The binder covers a mostly helical surface of a DUF6455 domain-containing protein from Paracoccaceae, where aromatic side chains lie among polar and charged ones. It is an antibody Fv, made of the variable domains of a heavy chain (HC) and a light chain (LC). Every structure and outcome here comes from computation, and none from experiment.

Target sequence: MTCHPPKPLGDATTHYWLVQDMARAAGVDLAAEVESGNLTTENWSNMVQRCRGCAWERDGGCSRWMAAQETDDPIDVPSLCENVETFAKLRMPAAE

Starting design: VH: QVQLQQPGAELVKPGASVKLSCKASGYTTDYDYDHWVKQRPGHGLEWIGEIYPGDGYTNYNEKIQKKATLTADKSSSTAFMQLSSLTSEDSAVYYCARLEFITIEIVWGAGTTVTVSS VL: DILLTQSPAILSVSPGERVSFSCRASQSVFRPLHWYQQRTNGSPRLLIKYANQLASGIPSRFSGSGSGTDFTLSINSVESEDIANYYCQQGWYPPSTFGSGTKLEIK

In silico complex, binder last:
């Protein structure tokens, strides 16, 4: 059995911006979530690292989807996004 | 906000190498991204590459591939760029710039003027 | 590589006038489009980040707009200290690229 090398990770700065742009599309302010204690800086960094491994963006899929969005209204994060579950959690109101 | 300190000038002979430093002071995080940019007199700005000190990831502009090597020392909060096999075309001001992870601010050093002269 | 075309190369205006700088990308770069001021013998200074957000410490007379391929930096009332070169930068696609700049002159 031949082991194939892992696929290269995406550019670190590009995926920092992709996570920011997806957050905006979802109506999530990541800096505010950090300030309120709902998100740690480490967890945010982990979102970027997960995004760097995203197969959807390997062929530019996330970027094309982003370019097609023409509204500022919050929208559901596509299931192809590596961070879909994290954004879903951050969009929920605080439990009471 | 972080401040980036760069030496003002470096004089180097053709064919030699130089290692440029960029020391951060003030508030920093382990997640900020360092970028390097070249500006020749009377010319625009050209991106050289980036380093993420957290895992050592680097990416370089293909036009200057094999000229620049980016490294970082987290313990001293200093990023480095080594330029090798210098020619007169490498005479320029070299800036470091830091993308601050939480704030989206991009902070620039004052630049190092490299002069390649025999 | 993404080409950023800035026009015009030189803007000459009177104090107090509104001025706009144009940056056009060769393909969509979405929102990581940044604007910088560079005074003679100075380093670049971030003015507008992420297309339309004012950077820390920058006067509110500066604003940014646009998305996709067409971006604008505006100064709503030009002051003498605004004499500088202005550059756009895209950060969406490596290699990151800069426009050729627009020089602002005050009559």
């Amino acid at each position: 059995m031949t082991c194939h090398p892992p696929k290269p990770l995406g550019d670190a700065t590009t995926h920092y911006w992709l996570v920011q742009d997806m957050a905006r599309a979802a109506g999530v302010d990541l800096a505010a979530e950090v300030e309120s204690g709902n998100l740690t800086t480490e967890n945010w960094s982990n979102m970027v690292q997960r995004c760097r491994g995203c197969a959807w963006e390997r062929d530019g899929g996330c970027s094309r989807w982003m370019a097609a969005q023409e509204t500022d209204d919050p929208i559901d994060v596509p299931s192809l996004c590596e961070n879909v579950e994290t954004f879903a959690k951050l969009r929920m109101p605080a439990a009471e | 906000q972080v401040q980036l300190q760069q030496p003002g000038a470096e004089l180097v002979k053709p064919g030699a190498s130089v290692k440029l430093s960029c020391k951060a002071s003030g508030y920093t995080t382990d997640y900020d991204y360092d970028h390097w940019v070249k500006q020749r007199p009377g010319h625009g700005l050209e991106w050289i590459g980036e380093i993420y000190p957290g895992d050592g990831y680097t990416n370089y502009n293909e036009k200057i591939q094999k000229k620049a090597t980016l490294t970082a020392d987290k313990s001293s909060s200093t990023a480095f760029m080594q330029l090798s096999s210098l020619t007169s075309e490498d005479s320029a001001v070299y800036y470091c710039a830091r993308l601050e992870f939480i704030t989206i601010e991009i902070v620039w050093g004052a630049g190092t003027t490299v002069t390649v002269s025999s | 590589d993404i080409l950023l075309t800035q026009s015009p190369a030189i803007l000459s205006v009177s104090p107090g006038e509104r001025v706009s700088f144009s940056c056009r990308a060769s393909q969509s770069v979405f929102r990581p489009l940044h604007w910088y001021q560079q005074r003679t013998n100075g380093s670049p200074r971030l003015l507008i980040k992420y297309a339309n957000q004012l950077a820390s410490g920058i006067p509110s007379r500066f604003s940014g707009s646009g998305s996709g391929t067409d971006f604008t930096l505006s100064i709503n009332s030009v002051e003498s200290e605004d004499i500088a070169n202005y550059y756009c930068q895209q950060g969406w696609y490596p290699p990151s690229t800069f426009g050729s700049g627009t020089k602002l002159e005050i009559k």

Numbering runs sequentially along each chain and follows no antibody scheme. Binder residues carry HC or LC, and residues without a prefix belong to the target.

In the starting model, HC CDR-H3 lies against Y16, W17 and a neighbouring helical stretch that includes T41, W44, S45 and V48. The LC loops also meet W17, while HC CDR-H2 makes hydrogen bonds to D11 and T13 and a salt bridge with R52. Each variant is built on the best design so far and compared with it.

The first variant, LC Y93W, enlarges a CDR-L3 aromatic that has no lasting contact with the target. Predicted affinity stays about level, and the starting design is retained. The tryptophan and its neighbour LC W92 now rest against T14, while HC H35 loses its hydrogen bond to T13. These small changes may offset each other, or may simply matter little.

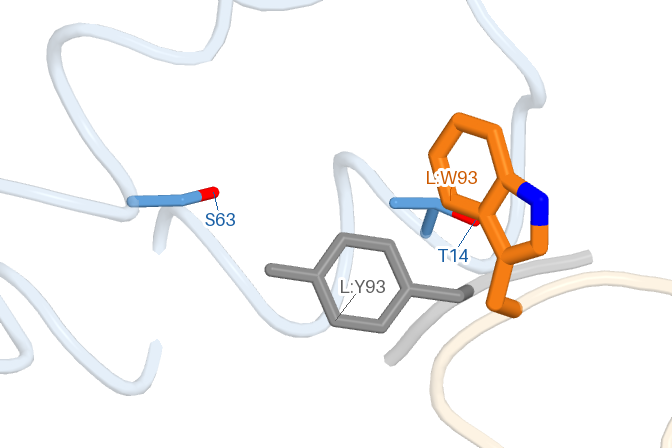
LC Y93W near T14 and S63, with the old side chain in gray, the new one in orange and target residues in blue. Dashes in these pictures mark polar contacts in a single prediction; the text goes by what most predictions agree on, which may be fewer bonds.

HC L99S puts a small polar residue in CDR-H3, where the leucine lies against Y16 and W17. With this replacement, the complex is expected to be much less stable. The serine makes no consistent target contact, HC H35 lets go of T13, and HC Y57 leaves A12. The likely reason is that leucine fills a nonpolar space beside the two rings, and that emptying it unsettles the neighbouring contacts too.

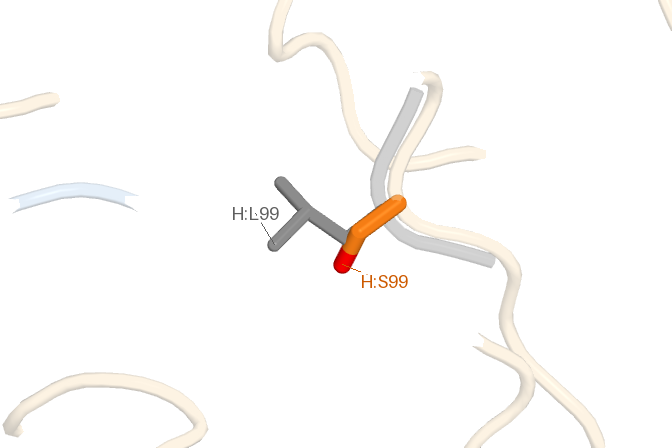
HC L99S, with the old binder laid onto the new pose and no target residue close enough to be drawn.

The next variant combines HC F101V with LC R31F. The CDR-H3 phenylalanine touches Y16, T41, W44, S45 and V48 and forms a backbone hydrogen bond to Y16. The CDR-L1 arginine lies against R24, despite their like charges. The variant shows reduced binding in the prediction. Valine keeps the hydrogen bond but reaches only Y16 and W44, and LC F31 finds no regular partner. Lost packing plausibly outweighs any relief of charge repulsion, although the cost cannot be divided between the replacements.

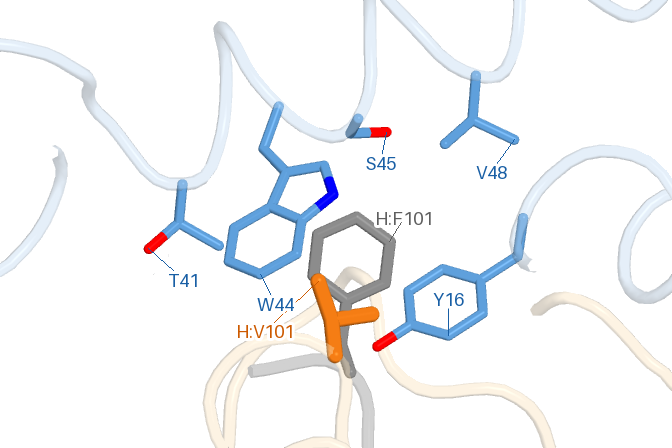
HC F101V among Y16, T41, W44, S45 and V48.

HC Y31D and HC L99V come together, replacing a CDR-H1 tyrosine that covers T41, E42 and S45 and the leucine beside Y16 and W17. Against the best design so far, this is predicted to be a much weaker binder. The model cannot place it reliably, so its contacts are unknown. Aspartate could bring a negative charge near E42, and valine has less reach than leucine. Either or both might be responsible.

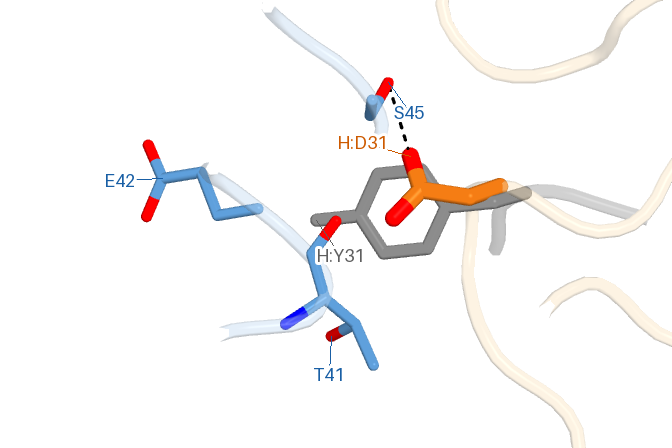
HC Y31D, shown with T41, E42 and S45.

HC Y57R is paired with LC F30G. The CDR-H2 tyrosine hydrogen-bonds to D11 and lies across D11, A12 and R52, while the CDR-L1 phenylalanine touches A67. Predicted affinity falls sharply, and again no dependable binding arrangement emerges. An arginine might pair with D11, but it would also face the positive R52, and glycine removes the side chain that meets A67. Neither explanation can be singled out.

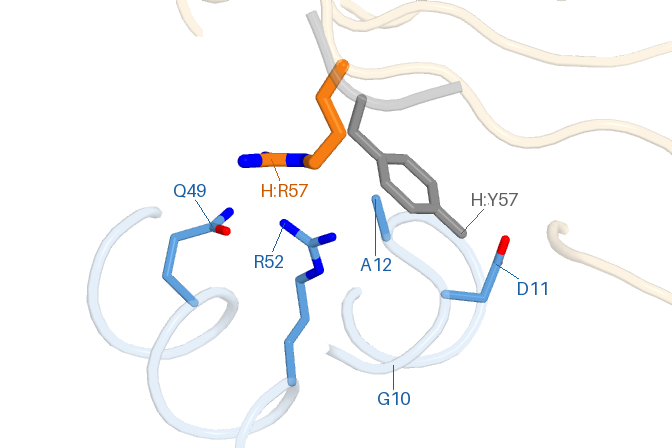
HC Y57R near D11, A12 and R52, with the variant laid onto the earlier design's pose.

Another variant joins HC T29S, at a CDR-H1 position that stays clear of the target, with LC F30L, at the phenylalanine touching A67. Once the binder acquires both, the modelled complex is more stable, and this becomes the best design so far. HC S29 still makes no lasting contact, but LC L30 meets S63, M66 and A67, and LC W92 gains contact with T14. A flexible aliphatic side chain may fit this patch better than a flat ring. The contacts point toward the leucine, but neither replacement is tested alone, and both are carried forward.

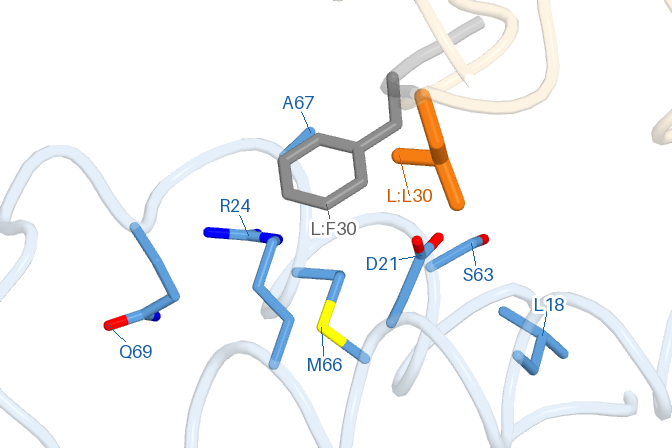
LC F30L, with S63, M66 and A67 among the surrounding target residues.

LC R31S and LC G91Y replace the arginine next to R24 and a CDR-L3 glycine whose backbone hydrogen-bonds to W17. In the computation, this variant binds less well. The serine forms hydrogen bonds to D21 and R24, and the tyrosine bonds to D11 and touches T13. However, the backbone bond to W17 disappears, as do the contacts of LC W92 with T14 and HC I102 with A31. A large ring in place of glycine may shift the surrounding fit, though the serine could share the cost. New hydrogen bonds do not guarantee a net gain.

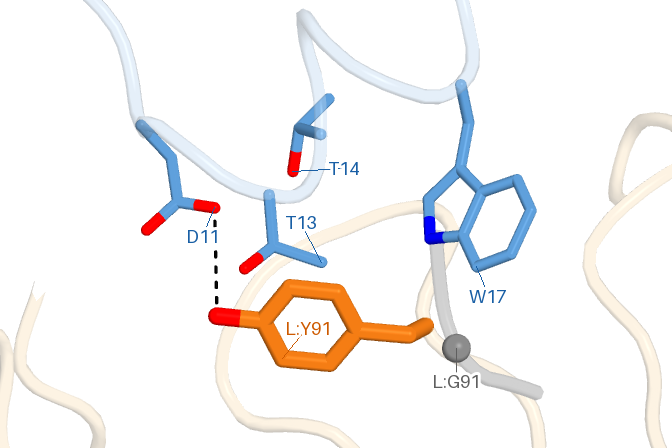
LC G91Y, shown with D11, T13, T14 and W17.

HC L99I accompanies LC P94Y, changing the leucine against Y16 and W17 and a CDR-L3 proline that rests on D11. Compared with the best design so far, the variant is expected to bind far more weakly. The tyrosine still touches D11, but the isoleucine keeps only Y16, and HC H35 loses T13. A new backbone hydrogen bond from HC E100 to Y16 does not compensate. Branching closer to the backbone may keep isoleucine from reaching W17, and losing the rigid proline may also matter.

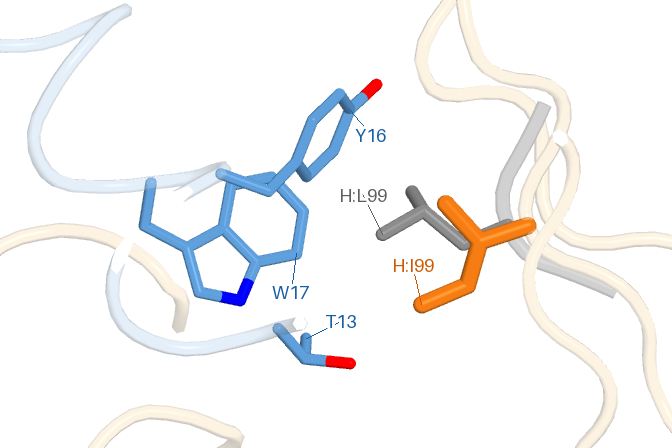
HC L99I beside T13, Y16 and W17.

HC I104G removes a CDR-H3 side chain that, in the current design, lies against Y16 and W17. Predicted affinity rises, and the glycine is carried forward in the new best design so far. Its backbone hydrogen-bonds to Y16, and HC I102 moves its contact from A31 to V34. LC Y50 gives up its contact with Q20 and its bond to the backbone of D21. Glycine probably gives the loop the room or flexibility to settle against Y16, which appears to be worth more than the lost packing.

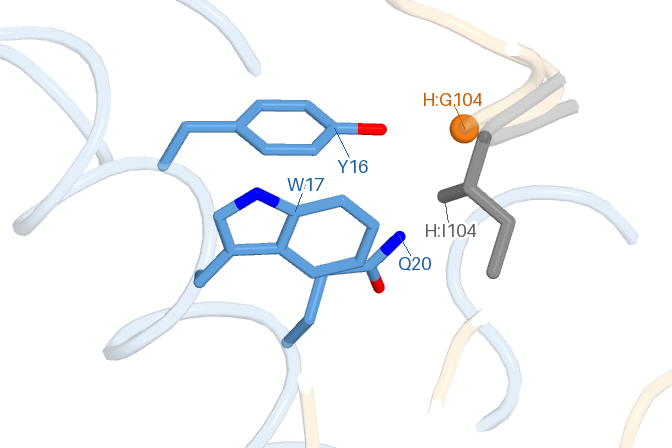
HC I104G near Y16, W17 and Q20.

LC Y93Q exchanges a tyrosine that only grazes T14 for a flexible polar residue. The complex is predicted to be about as stable as before, so the tyrosine stays. Glutamine likewise just brushes T14. Together with the tryptophan result, this suggests a peripheral position that is fairly indifferent to side-chain chemistry.

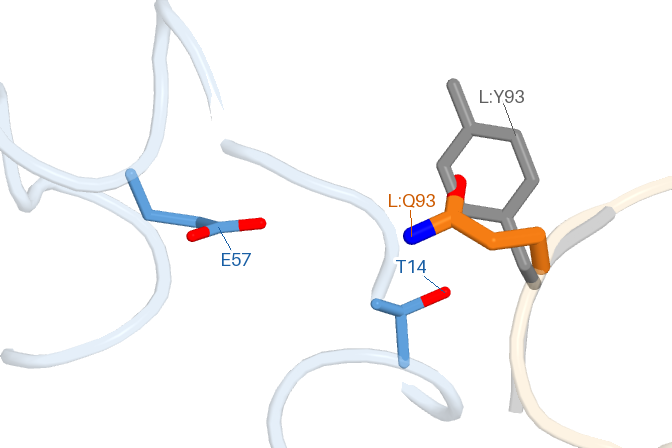
LC Y93Q, shown with T14 and E57.

HC F101I is combined with LC W92Q. The phenylalanine spans Y16, T41, W44, S45 and V48. The CDR-L3 tryptophan covers T14, W17, L18 and S63, and its backbone hydrogen-bonds to T14. Modelled binding is reduced. Isoleucine retains most of the phenylalanine's contacts but misses V48, while glutamine trades all of the tryptophan's for a hydrogen bond to E57. That polar link seems a poor substitute for broad packing, although both replacements may contribute.

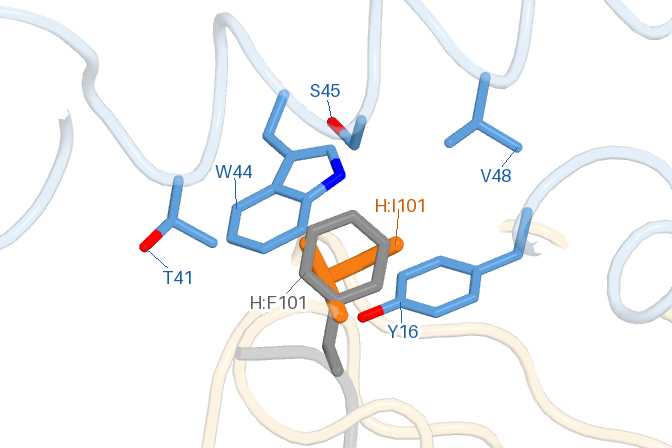
HC F101I among Y16, T41, W44, S45 and V48.

HC L99H offers Y16 and W17 a polar ring in place of the leucine that touches them. This variant is predicted to be a weaker binder than the best design so far. Histidine still meets both residues, but HC Y33 loses contact with Y16. As with the other replacements here, the site seems to prefer leucine's particular combination of shape and nonpolar character, so touching the same partners is not enough.

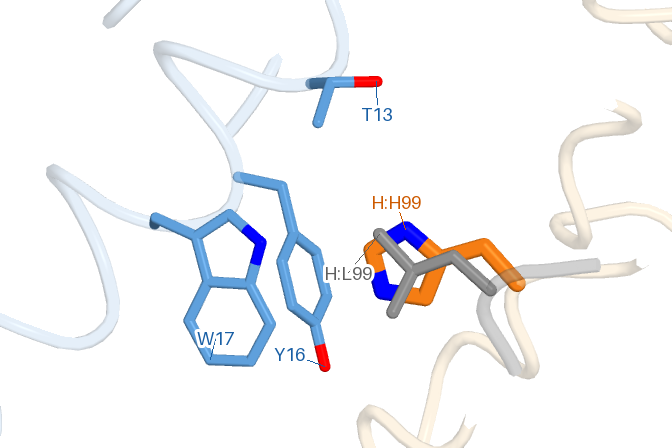
HC L99H beside T13, Y16 and W17.

HC F101K, made alone, puts a charged chain in place of the ring lying between Y16 and the stretch from T41 to V48. Predicted affinity drops steeply, and the model finds no trustworthy placement for the binder. Lysine lacks the ring's broad face, and its charge would probably be costly to bury among these uncharged neighbours.

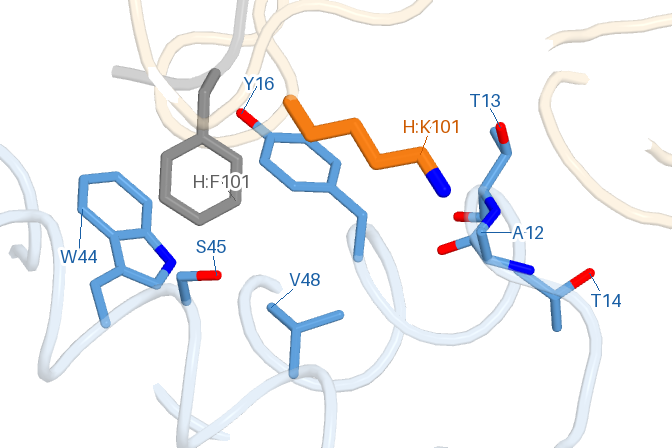
HC F101K near Y16, W44, S45 and V48, with the variant laid onto the earlier design's pose.

HC Y52F and HC F101Y remove one hydroxyl and add another. The CDR-H2 tyrosine now only skims A12 and S45, whereas the phenylalanine keeps its broad contact from Y16 to V48. With both replacements, the complex is expected to be less stable. HC F52 has no persistent contact, and HC Y101 holds Y16, W44 and S45 but loses T41 and V48. New contacts of HC Y33 with T13 and HC I102 with A31 do not make up the difference. The added hydroxyl may push the ring out of place, though its effect is not isolated.

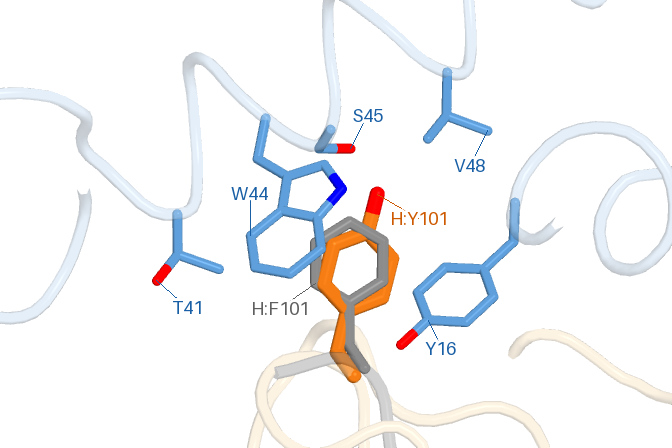
HC F101Y among Y16, T41, W44, S45 and V48.

LC P94Q replaces the proline resting on D11 with a side chain able to donate hydrogen bonds. The variant shows weaker predicted binding. Glutamine touches D11 and bonds to it, but HC Y57 loses both its hydrogen bond and its packing there. The new interaction appears to displace an existing one, and proline may also help hold the loop in shape.

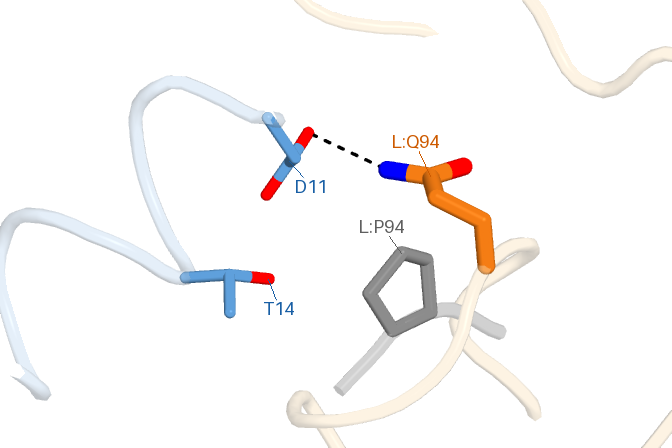
LC P94Q, shown with D11 and T14.

The best design overall carries HC T29S, HC I104G and LC F30L. It is predicted to bind far better than the starting design, and its interface is modelled with confidence.

Final design: VH: QVQLQQPGAELVKPGASVKLSCKASGYTSDYDYDHWVKQRPGHGLEWIGEIYPGDGYTNYNEKIQKKATLTADKSSSTAFMQLSSLTSEDSAVYYCARLEFITGEIVWGAGTTVTVSS VL: DILLTQSPAILSVSPGERVSFSCRASQSVLRPLHWYQQRTNGSPRLLIKYANQLASGIPSRFSGSGSGTDFTLSINSVESEDIANYYCQQGWYPPSTFGSGTKLEIK

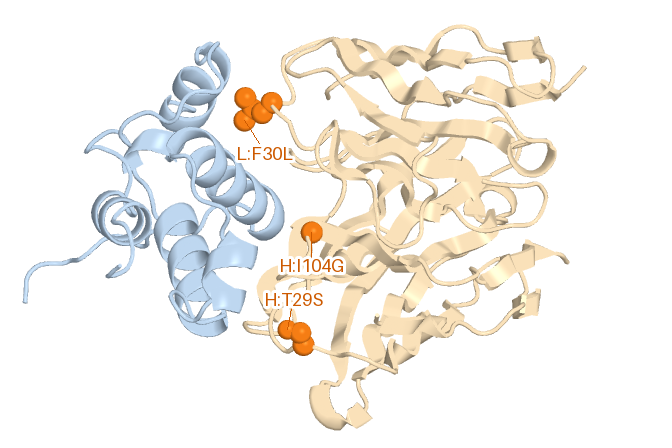
The final complex, with the target in pale blue, the binder in pale orange and the side chains that differ from the start as orange spheres.

The predictions favor a binder that fits closely around Y16 and W17. The clearest preferences are leucine at HC 99, against both rings, and phenylalanine at HC 101, reaching from Y16 across to V48. Glycine at HC 104 lets the backbone bond to Y16, and proline at LC 94 leaves the hold of HC Y57 on D11 intact. Evidence from paired replacements also supports a broad aromatic at LC 92, glycine at LC 91, leucine at LC 30 beside M66 and A67, and the tyrosines at HC 31 and HC 57. LC 93 tolerates both a larger ring and a polar chain.

The same predictions argue against a charge at HC 101, small or polar residues at HC 99, and new hydrogen bonds gained at the expense of existing packing. Even conservative changes at HC 99 and HC 101 appear only in variants predicted to bind more weakly, so exact shape seems to matter here along with hydrophobicity.